The target was the ribonuclease P protein component from the Bacteroidota/Chlorobiota group: MILRGKDNFTRIFSEARPVYGKQIDMRYIFFDDPAEGFKIAFIAGKKTGKAARRNRIKRLMREAYRLNRHNLEKSVAESGVGFHGALIARRSDTSYKTVEQDIIKLLDRAAKDPILAGAGQ

The starting binder was a nanobody, numbered sequentially along its chain: DVQLVESGGGLVQPGGSLRLSCAASESSISKSYIAWYRQGPGEQRELVAVINREGKPNYADSVKGRFTISRDNAKNMVYLLMSNLRPEDTAVYYCNRLDAGPWGQGTQVTVSS

Co-folded model of the target and the binder:
Amino acid sequence: MILRGKDNFTRIFSEARPVYGKQIDMRYIFFDDPAEGFKIAFIAGKKTGKAARRNRIKRLMREAYRLNRHNLEKSVAESGVGFHGALIARRSDTSYKTVEQDIIKLLDRAAKDPILAGAGQ
Amino acid sequence: DVQLVESGGGLVQPGGSLRLSCAASESSISKSYIAWYRQGPGEQRELVAVINREGKPNYADSVKGRFTISRDNAKNMVYLLMSNLRPEDTAVYYCNRLDAGPWGQGTQVTVSS
Repeated sequence: MILRGKDNFTRIFSEARPVYGKQIDMRYIFFDDPAEGFKIAFIAGKKTGKAARRNRIKRLMREAYRLNRHNLEKSVAESGVGFHGALIARRSDTSYKTVEQDIIKLLDRAAKDPILAGAGQ
Repeated sequence: DVQLVESGGGLVQPGGSLRLSCAASESSISKSYIAWYRQGPGEQRELVAVINREGKPNYADSVKGRFTISRDNAKNMVYLLMSNLRPEDTAVYYCNRLDAGPWGQGTQVTVSS
């Protein structure tokens, strides 16, 4: 699920408060209307490196997300809200293990956001 | 679309209580998530409490056990009862829907001896 549209990027970067990992940040917005769906983007800006390095860090983030996404996606679905988020690399010179550790913590933090139902579940 | 209006703030001593109100005038909020946020001096706005469409509350860790969010759908109102207030709770408090447009003016809560 890929974040799209100019309005969604504008709101994520202007309105969403960042949640910081060691080398990966996360930003997200909840929507009252579940028809907004679940969307997440993987972002590496040009200052993190050349195209090959940016593509590598995006691939590492996608893989770490794929392996660790279940609790967040379930919590959002059970809460009946929409969710648009971005995982944003600050560096591209890092290991998969470091990326995955950050992603696990960021997704866990998001899944425990008070907006989501299912505390203690 | 419809802006929510906050009220009930004031100056209170540590340990005191206040009840904030969130009113909507023209659109029903009975089928919406409504959340309270706060913004302290030099701080970014942070979520404090949320109440879902069925009336189930959730809270930020910093206020659990001290704050109670509730809704009265017949009056089209949401409330935040704040108990055992601390100086750290000093902020402008806002209520809003999750994806709502502009923020209201908020209501100031000041906790000071």

All structures and binding effects described here came from computation rather than measurement.

The first mutant combined Y to F at position 33 (CDR1) with V to N at position 50 (CDR2), and its predicted interaction with the target suffered greatly. No reliable complex emerged. Y33 had hydrogen-bonded to the target's S79 backbone, and V50 had rested against target I115. Losing the hydroxyl or placing an amide beside that hydrophobic residue could have been responsible.

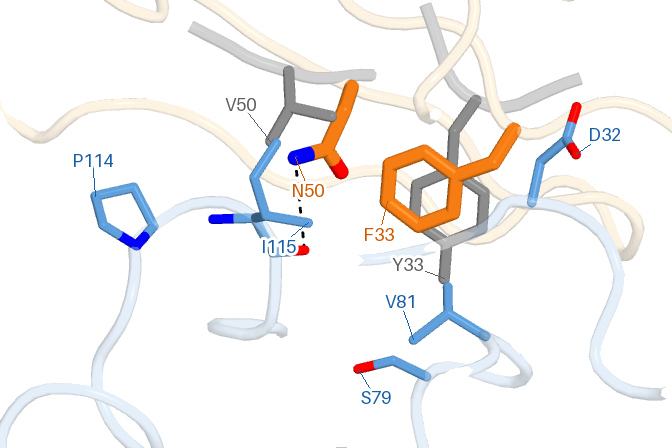
Y to F at position 33 and V to N at position 50 are shown near target S79 and I115, with old side chains gray, new ones orange and target residues blue. Throughout, dashed lines are the polar contacts of just the one model drawn; the text follows the consensus of the predictions, so the two can differ.

Evaluated next were S to N at position 32, Y to R at position 59 and L to F at position 98, giving a much looser predicted binder than the parent sequence. Its placement was uncertain. S32 and Y59 had only grazed the target, whereas L98, in CDR3, had nestled among target F30, F31, D32, V81 and I115, where an aromatic ring may not have fitted.

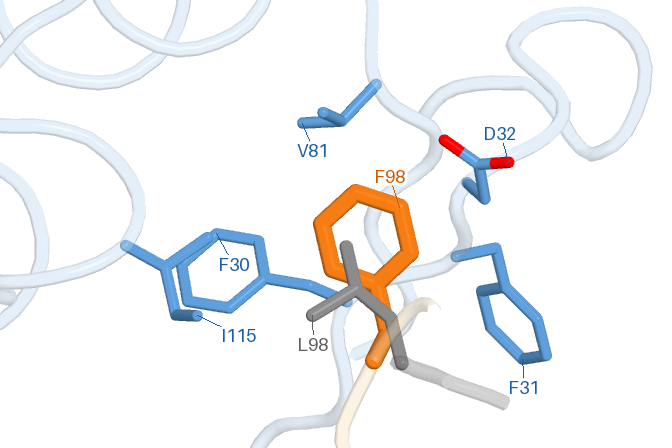
L to F at position 98 is shown with target F30, F31, V81 and I115.

Introduced together, N to K at position 58, L to S at position 98 and D to R at position 99 severely compromised computed affinity. No dependable binding mode remained. The substitutions removed the CDR2 amide that bonded to the target's P114 backbone, the hydrophobic bulk of L98 and the acid beside target F31.

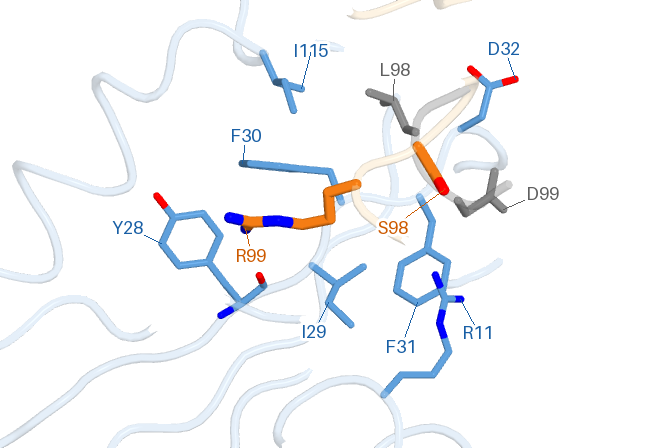
D to R at position 99 and L to S at position 98 are overlaid on the parent complex near target F30, F31 and D32.

G to D at position 55 with N to G at position 58, both in CDR2, was predicted to be beneficial for binding. Position 55 made no steady contact before or after. G58 gave up the hydrogen bond to target P114 and only brushed P114 and A117. Binder Y33 gained packing against target D32 and I115, while L98 lost target V81, suggesting a small resettling of the interface. This mutant became the parent sequence.

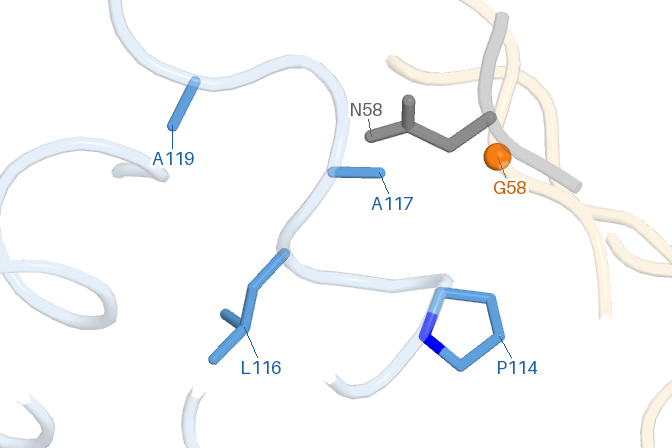
N to G at position 58 is shown beside target P114 and A117.

The mutant with N to F at position 52 and R to K at position 53, set against the parent sequence, was a far weaker predicted binder. It could not be placed reliably. N52 had merely skimmed target G118, but R53 had formed a salt bridge with target D32 and hydrogen bonds to the D32 and G80 backbones. Lysine kept the charge but probably could not reproduce that network.

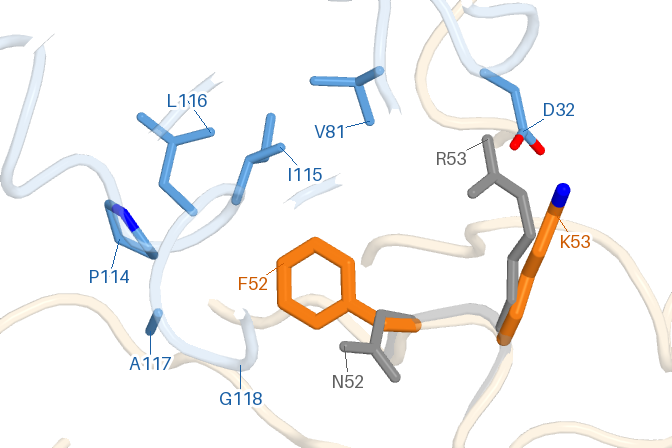
R to K at position 53 and N to F at position 52 are overlaid on the parent complex near target D32 and G118.

When the binder carried Y to E at position 59, L to P at position 98 and D to N at position 99, its predicted affinity fell steeply. No credible complex formed. Proline may have distorted CDR3 where L98 and D99 had met target F31, although the glutamate near target P114 could also have contributed.

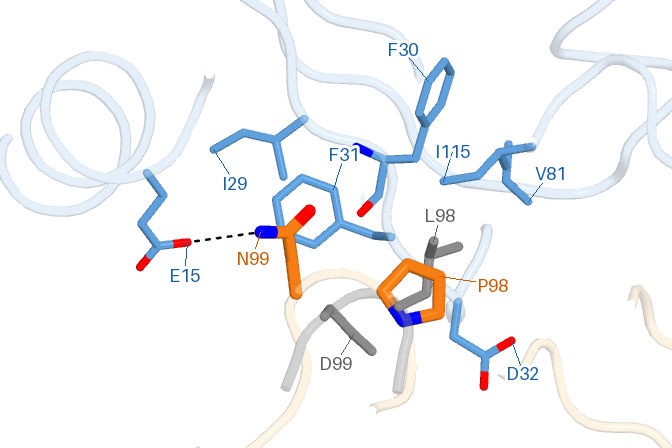
L to P at position 98 and D to N at position 99 are shown with target F30, F31 and D32.

With S to K at position 32 and L to W at position 98, the modelled interaction suffered badly. The binder's orientation was unresolved. S32 had been marginal, so a plausible cause was that tryptophan overfilled the leucine's space between target F30, F31 and I115.

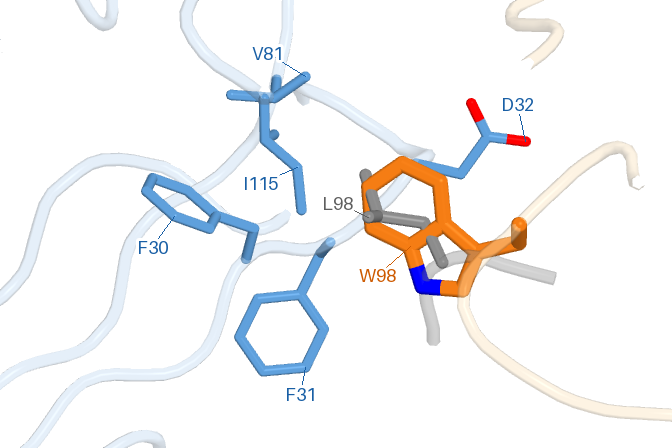
L to W at position 98 is shown among target F30, F31 and I115.

S to K at position 32 was then evaluated with G to E at position 58, yielding a much looser predicted binder. A complex was retained, and K32, like the serine, only grazed target D32. E58 lay against target P114, A117 and G118, and binder L47 reached target R17. These added contacts did not explain the loss, though an acid may have been poorly suited to that uncharged patch.

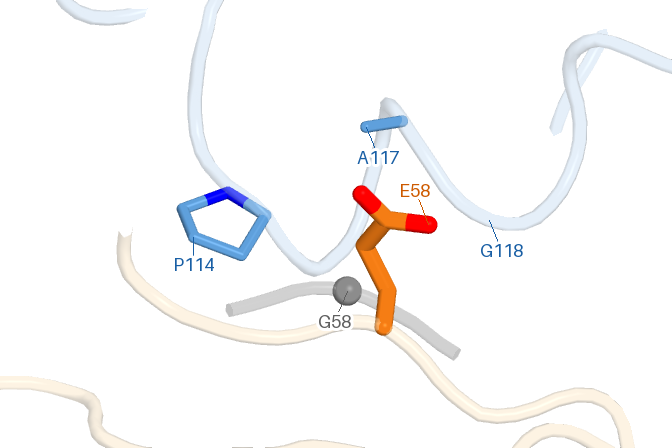
G to E at position 58 is shown with target P114, A117 and G118.

Introducing G to N at position 58 and D to H at position 99 improved predicted affinity. N58 restored the hydrogen bond to the target's P114 backbone, while H99 touched target F30 and F31 only lightly. Binder E46 and R97 gained salt bridges to target R17 and D32, respectively, although Y33 lost packing against target D32, and V50 against P114. Removing an acid near target D32 may have helped. Both substitutions were carried forward.

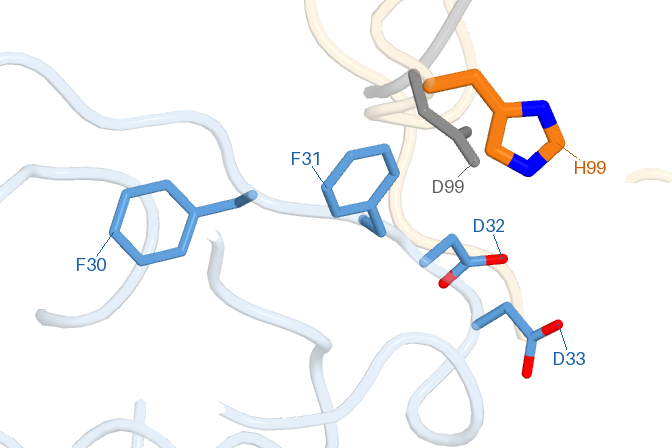
D to H at position 99 is shown near target F30, F31 and D32.

R to Q at position 53 with K to R at position 56 was predicted to be highly detrimental. Q53 only brushed target D32, losing the salt bridge and the hydrogen bonds to the D32, S79 and G80 backbones. R56 skimmed target G118, whereas K56 had rested on target Q121. Binder Y33 also lost its backbone bond to target D32. The shorter, neutral glutamine seemed the likelier cause.

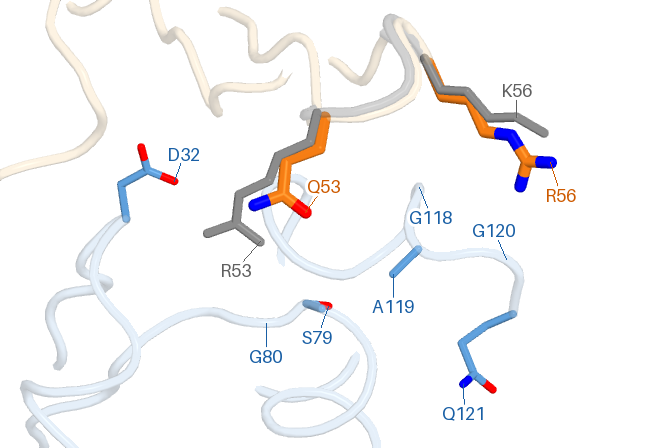
R to Q at position 53 and K to R at position 56 are shown with target D32, S79, G80 and Q121.

Compared with the parent sequence, the mutant bearing L to Y at position 98 and H to M at position 99 was a much weaker predicted binder. No trustworthy arrangement emerged. H99 had made little contact, and tyrosine, like the earlier aromatics, may have been too large for the leucine site beside target F30 and I115.

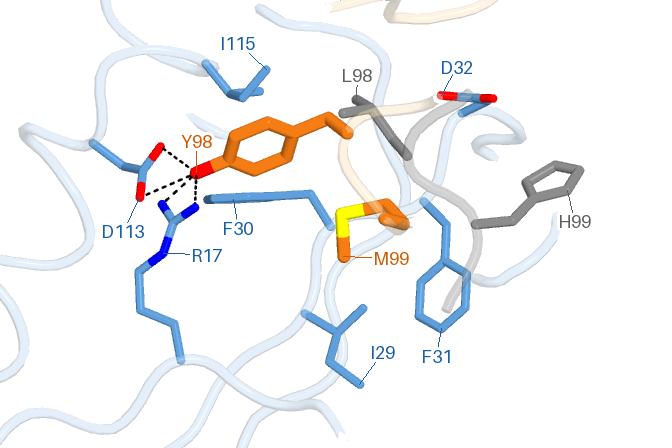
L to Y at position 98 and H to M at position 99 are shown near target F30, F31 and I115.

With I to N at position 34, L to G at position 98 and A to S at position 100, computed affinity dropped sharply. The complex was ill-defined. Neither I34 nor A100 had steadily touched the target, but glycine removed the leucine's hydrophobic packing. Asparagine at position 34 might also have disturbed the nanobody core.

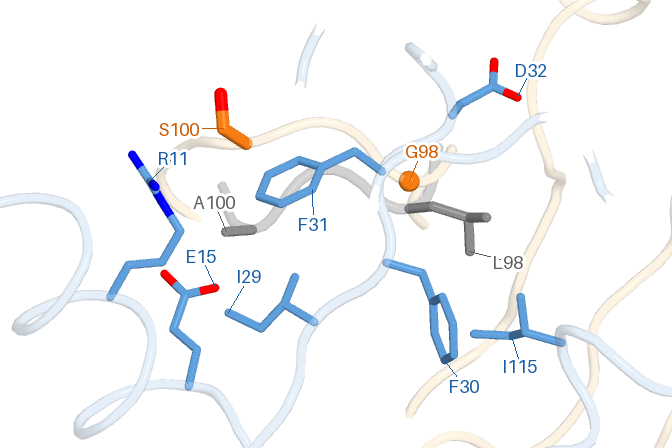
L to G at position 98 and A to S at position 100 are overlaid on the parent complex near target F30, F31 and I115.

The predicted interaction suffered heavily under V to A at position 50, R to K at position 53 and R to S at position 97. No reliable placement was found. Both arginines that had paired with target D32 were replaced, and alanine offered less surface to target I115, so the cause could not be assigned.

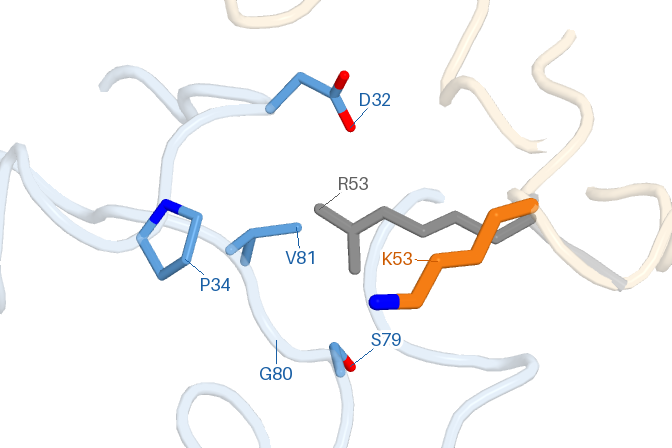
R to K at position 53 is overlaid on the parent complex beside target D32, S79 and G80.

Evaluation of N to V at position 58 with A to Y at position 100 gave a far looser predicted binder. The nanobody shifted on the target. V58 met target P114 and I115 without the former hydrogen bond, Y100 reached target D33, and binder Y33 and L98 gained contacts with target D32. These apparently did not offset losing the links from binder Y33, E46 and L47 to target S79, R17 and P114, respectively.

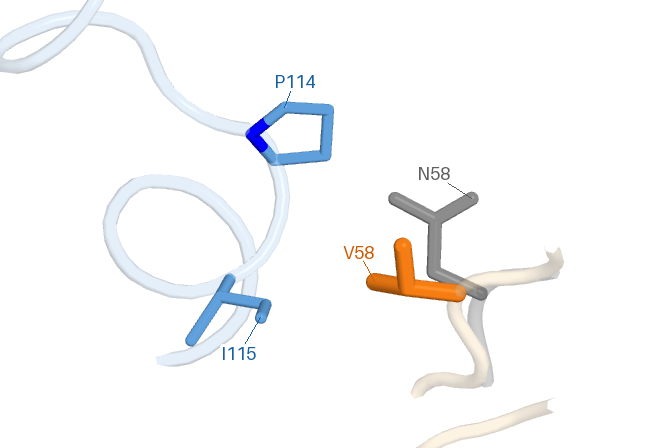
N to V at position 58 is shown near target P114 and I115, with the parent binder overlaid on the mutant complex.

Introduced into CDR2, V to N at position 50, N to F at position 58 and Y to F at position 59 strongly compromised expected affinity. The binding mode was indeterminate. All three positions had faced target P114 or I115, and the mutant probably mismatched that patch by exchanging a hydrophobic contact for an amide and a hydrogen bond donor for a ring.

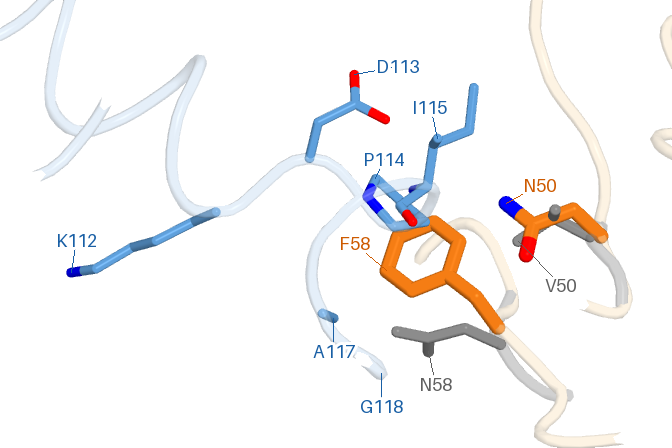
N to F at position 58 and V to N at position 50 are overlaid on the parent complex near target P114 and I115.

Applied together, V to M at position 50, R to K at position 97 and A to Y at position 100 were predicted to be very detrimental. No convincing complex resulted. Methionine may have crowded target I115, lysine may have paired less well with target D32, and tyrosine added bulk where alanine had made no steady contact.

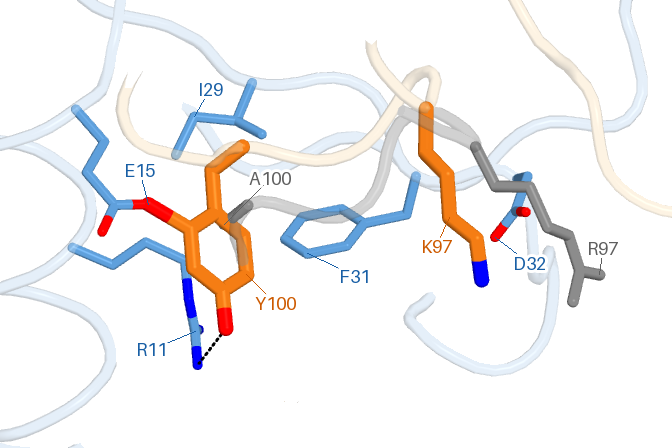
A to Y at position 100 and R to K at position 97 are shown near target F31 and D32.

The mutant with N to Q at position 52 and L to V at position 98 was a far weaker predicted binder than the parent sequence. Its position was again uncertain. N52 had been peripheral, and valine, although hydrophobic, was perhaps too short to span target F30, F31 and I115.

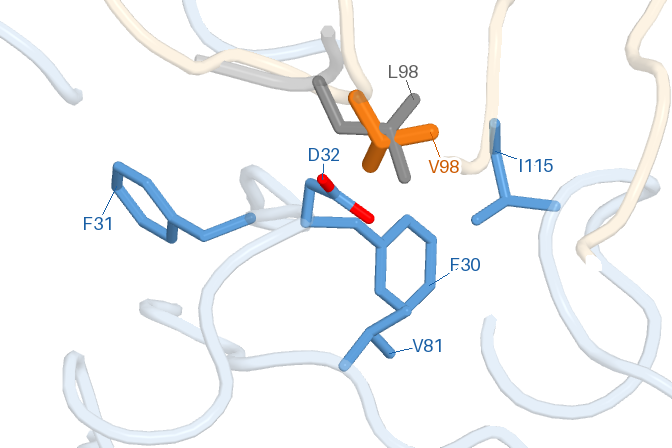
L to V at position 98 is shown with target F30, F31 and I115.

When the binder carried I to V at position 34, N to G at position 58 and H to G at position 99, its predicted affinity rose. Position 34 still made no steady contact, and G58 again gave up the bond to target P114. Whereas H99 had only grazed the target, the G99 backbone hydrogen-bonded to target R11 and to the F30 backbone. Binder L98 gained a backbone bond with the target's D32 backbone. Glycine plausibly let CDR3 approach the target strand more closely, though its effect was not isolated. All three substitutions were kept.

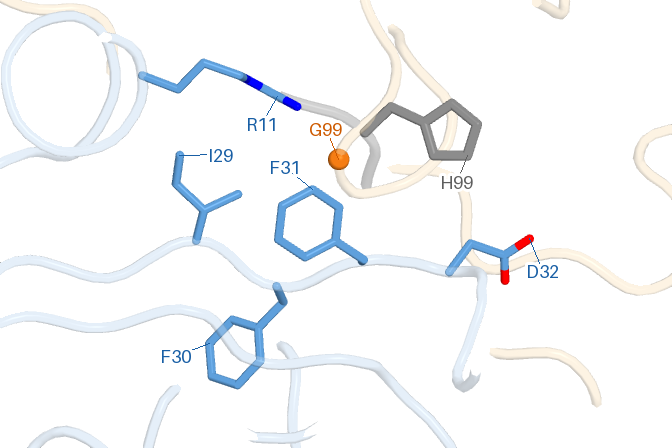
H to G at position 99 is shown with target R11, F30 and D32.

This mutant was the best overall, with a confidently modelled interface and far better predicted binding than the starting nanobody. It carried V34, D55, G58 and G99 in place of the original residues: DVQLVESGGGLVQPGGSLRLSCAASESSISKSYVAWYRQGPGEQRELVAVINREDKPGYADSVKGRFTISRDNAKNMVYLLMSNLRPEDTAVYYCNRLGAGPWGQGTQVTVSS

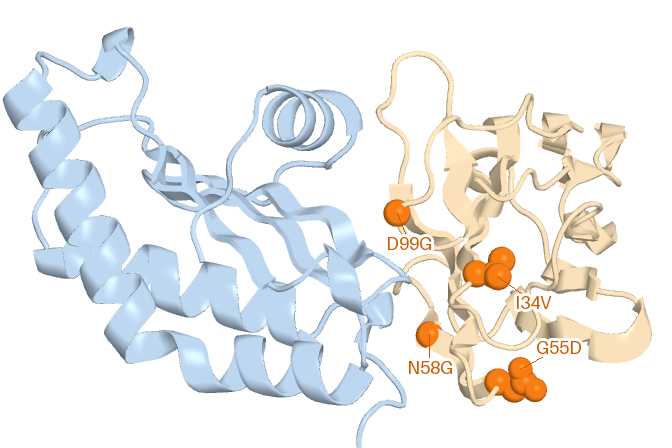
The final complex is shown with the target pale blue, the binder pale orange and side chains differing from the start as orange spheres.

Overall, the predictions favored a binder that surrounded target D32 with R53, R97, S32 and the Y33 backbone, and that paired the backbone of L98 and G99 with the target strand at F30 to D32. Binder Y33 also bonded to target S79, the hydrophobic L47 and V50 covered target I115, and framework E46 paired with target R17. Leucine appeared to be the preferred shape at position 98, between target F30, F31 and I115, while glycine or asparagine suited position 58. The predictions disfavored mutants that replaced Y33, V50, L98 or either arginine, even conservatively, or that put charged or larger hydrophobic side chains at position 58. Because every mutant combined substitutions, these preferences remained inferences.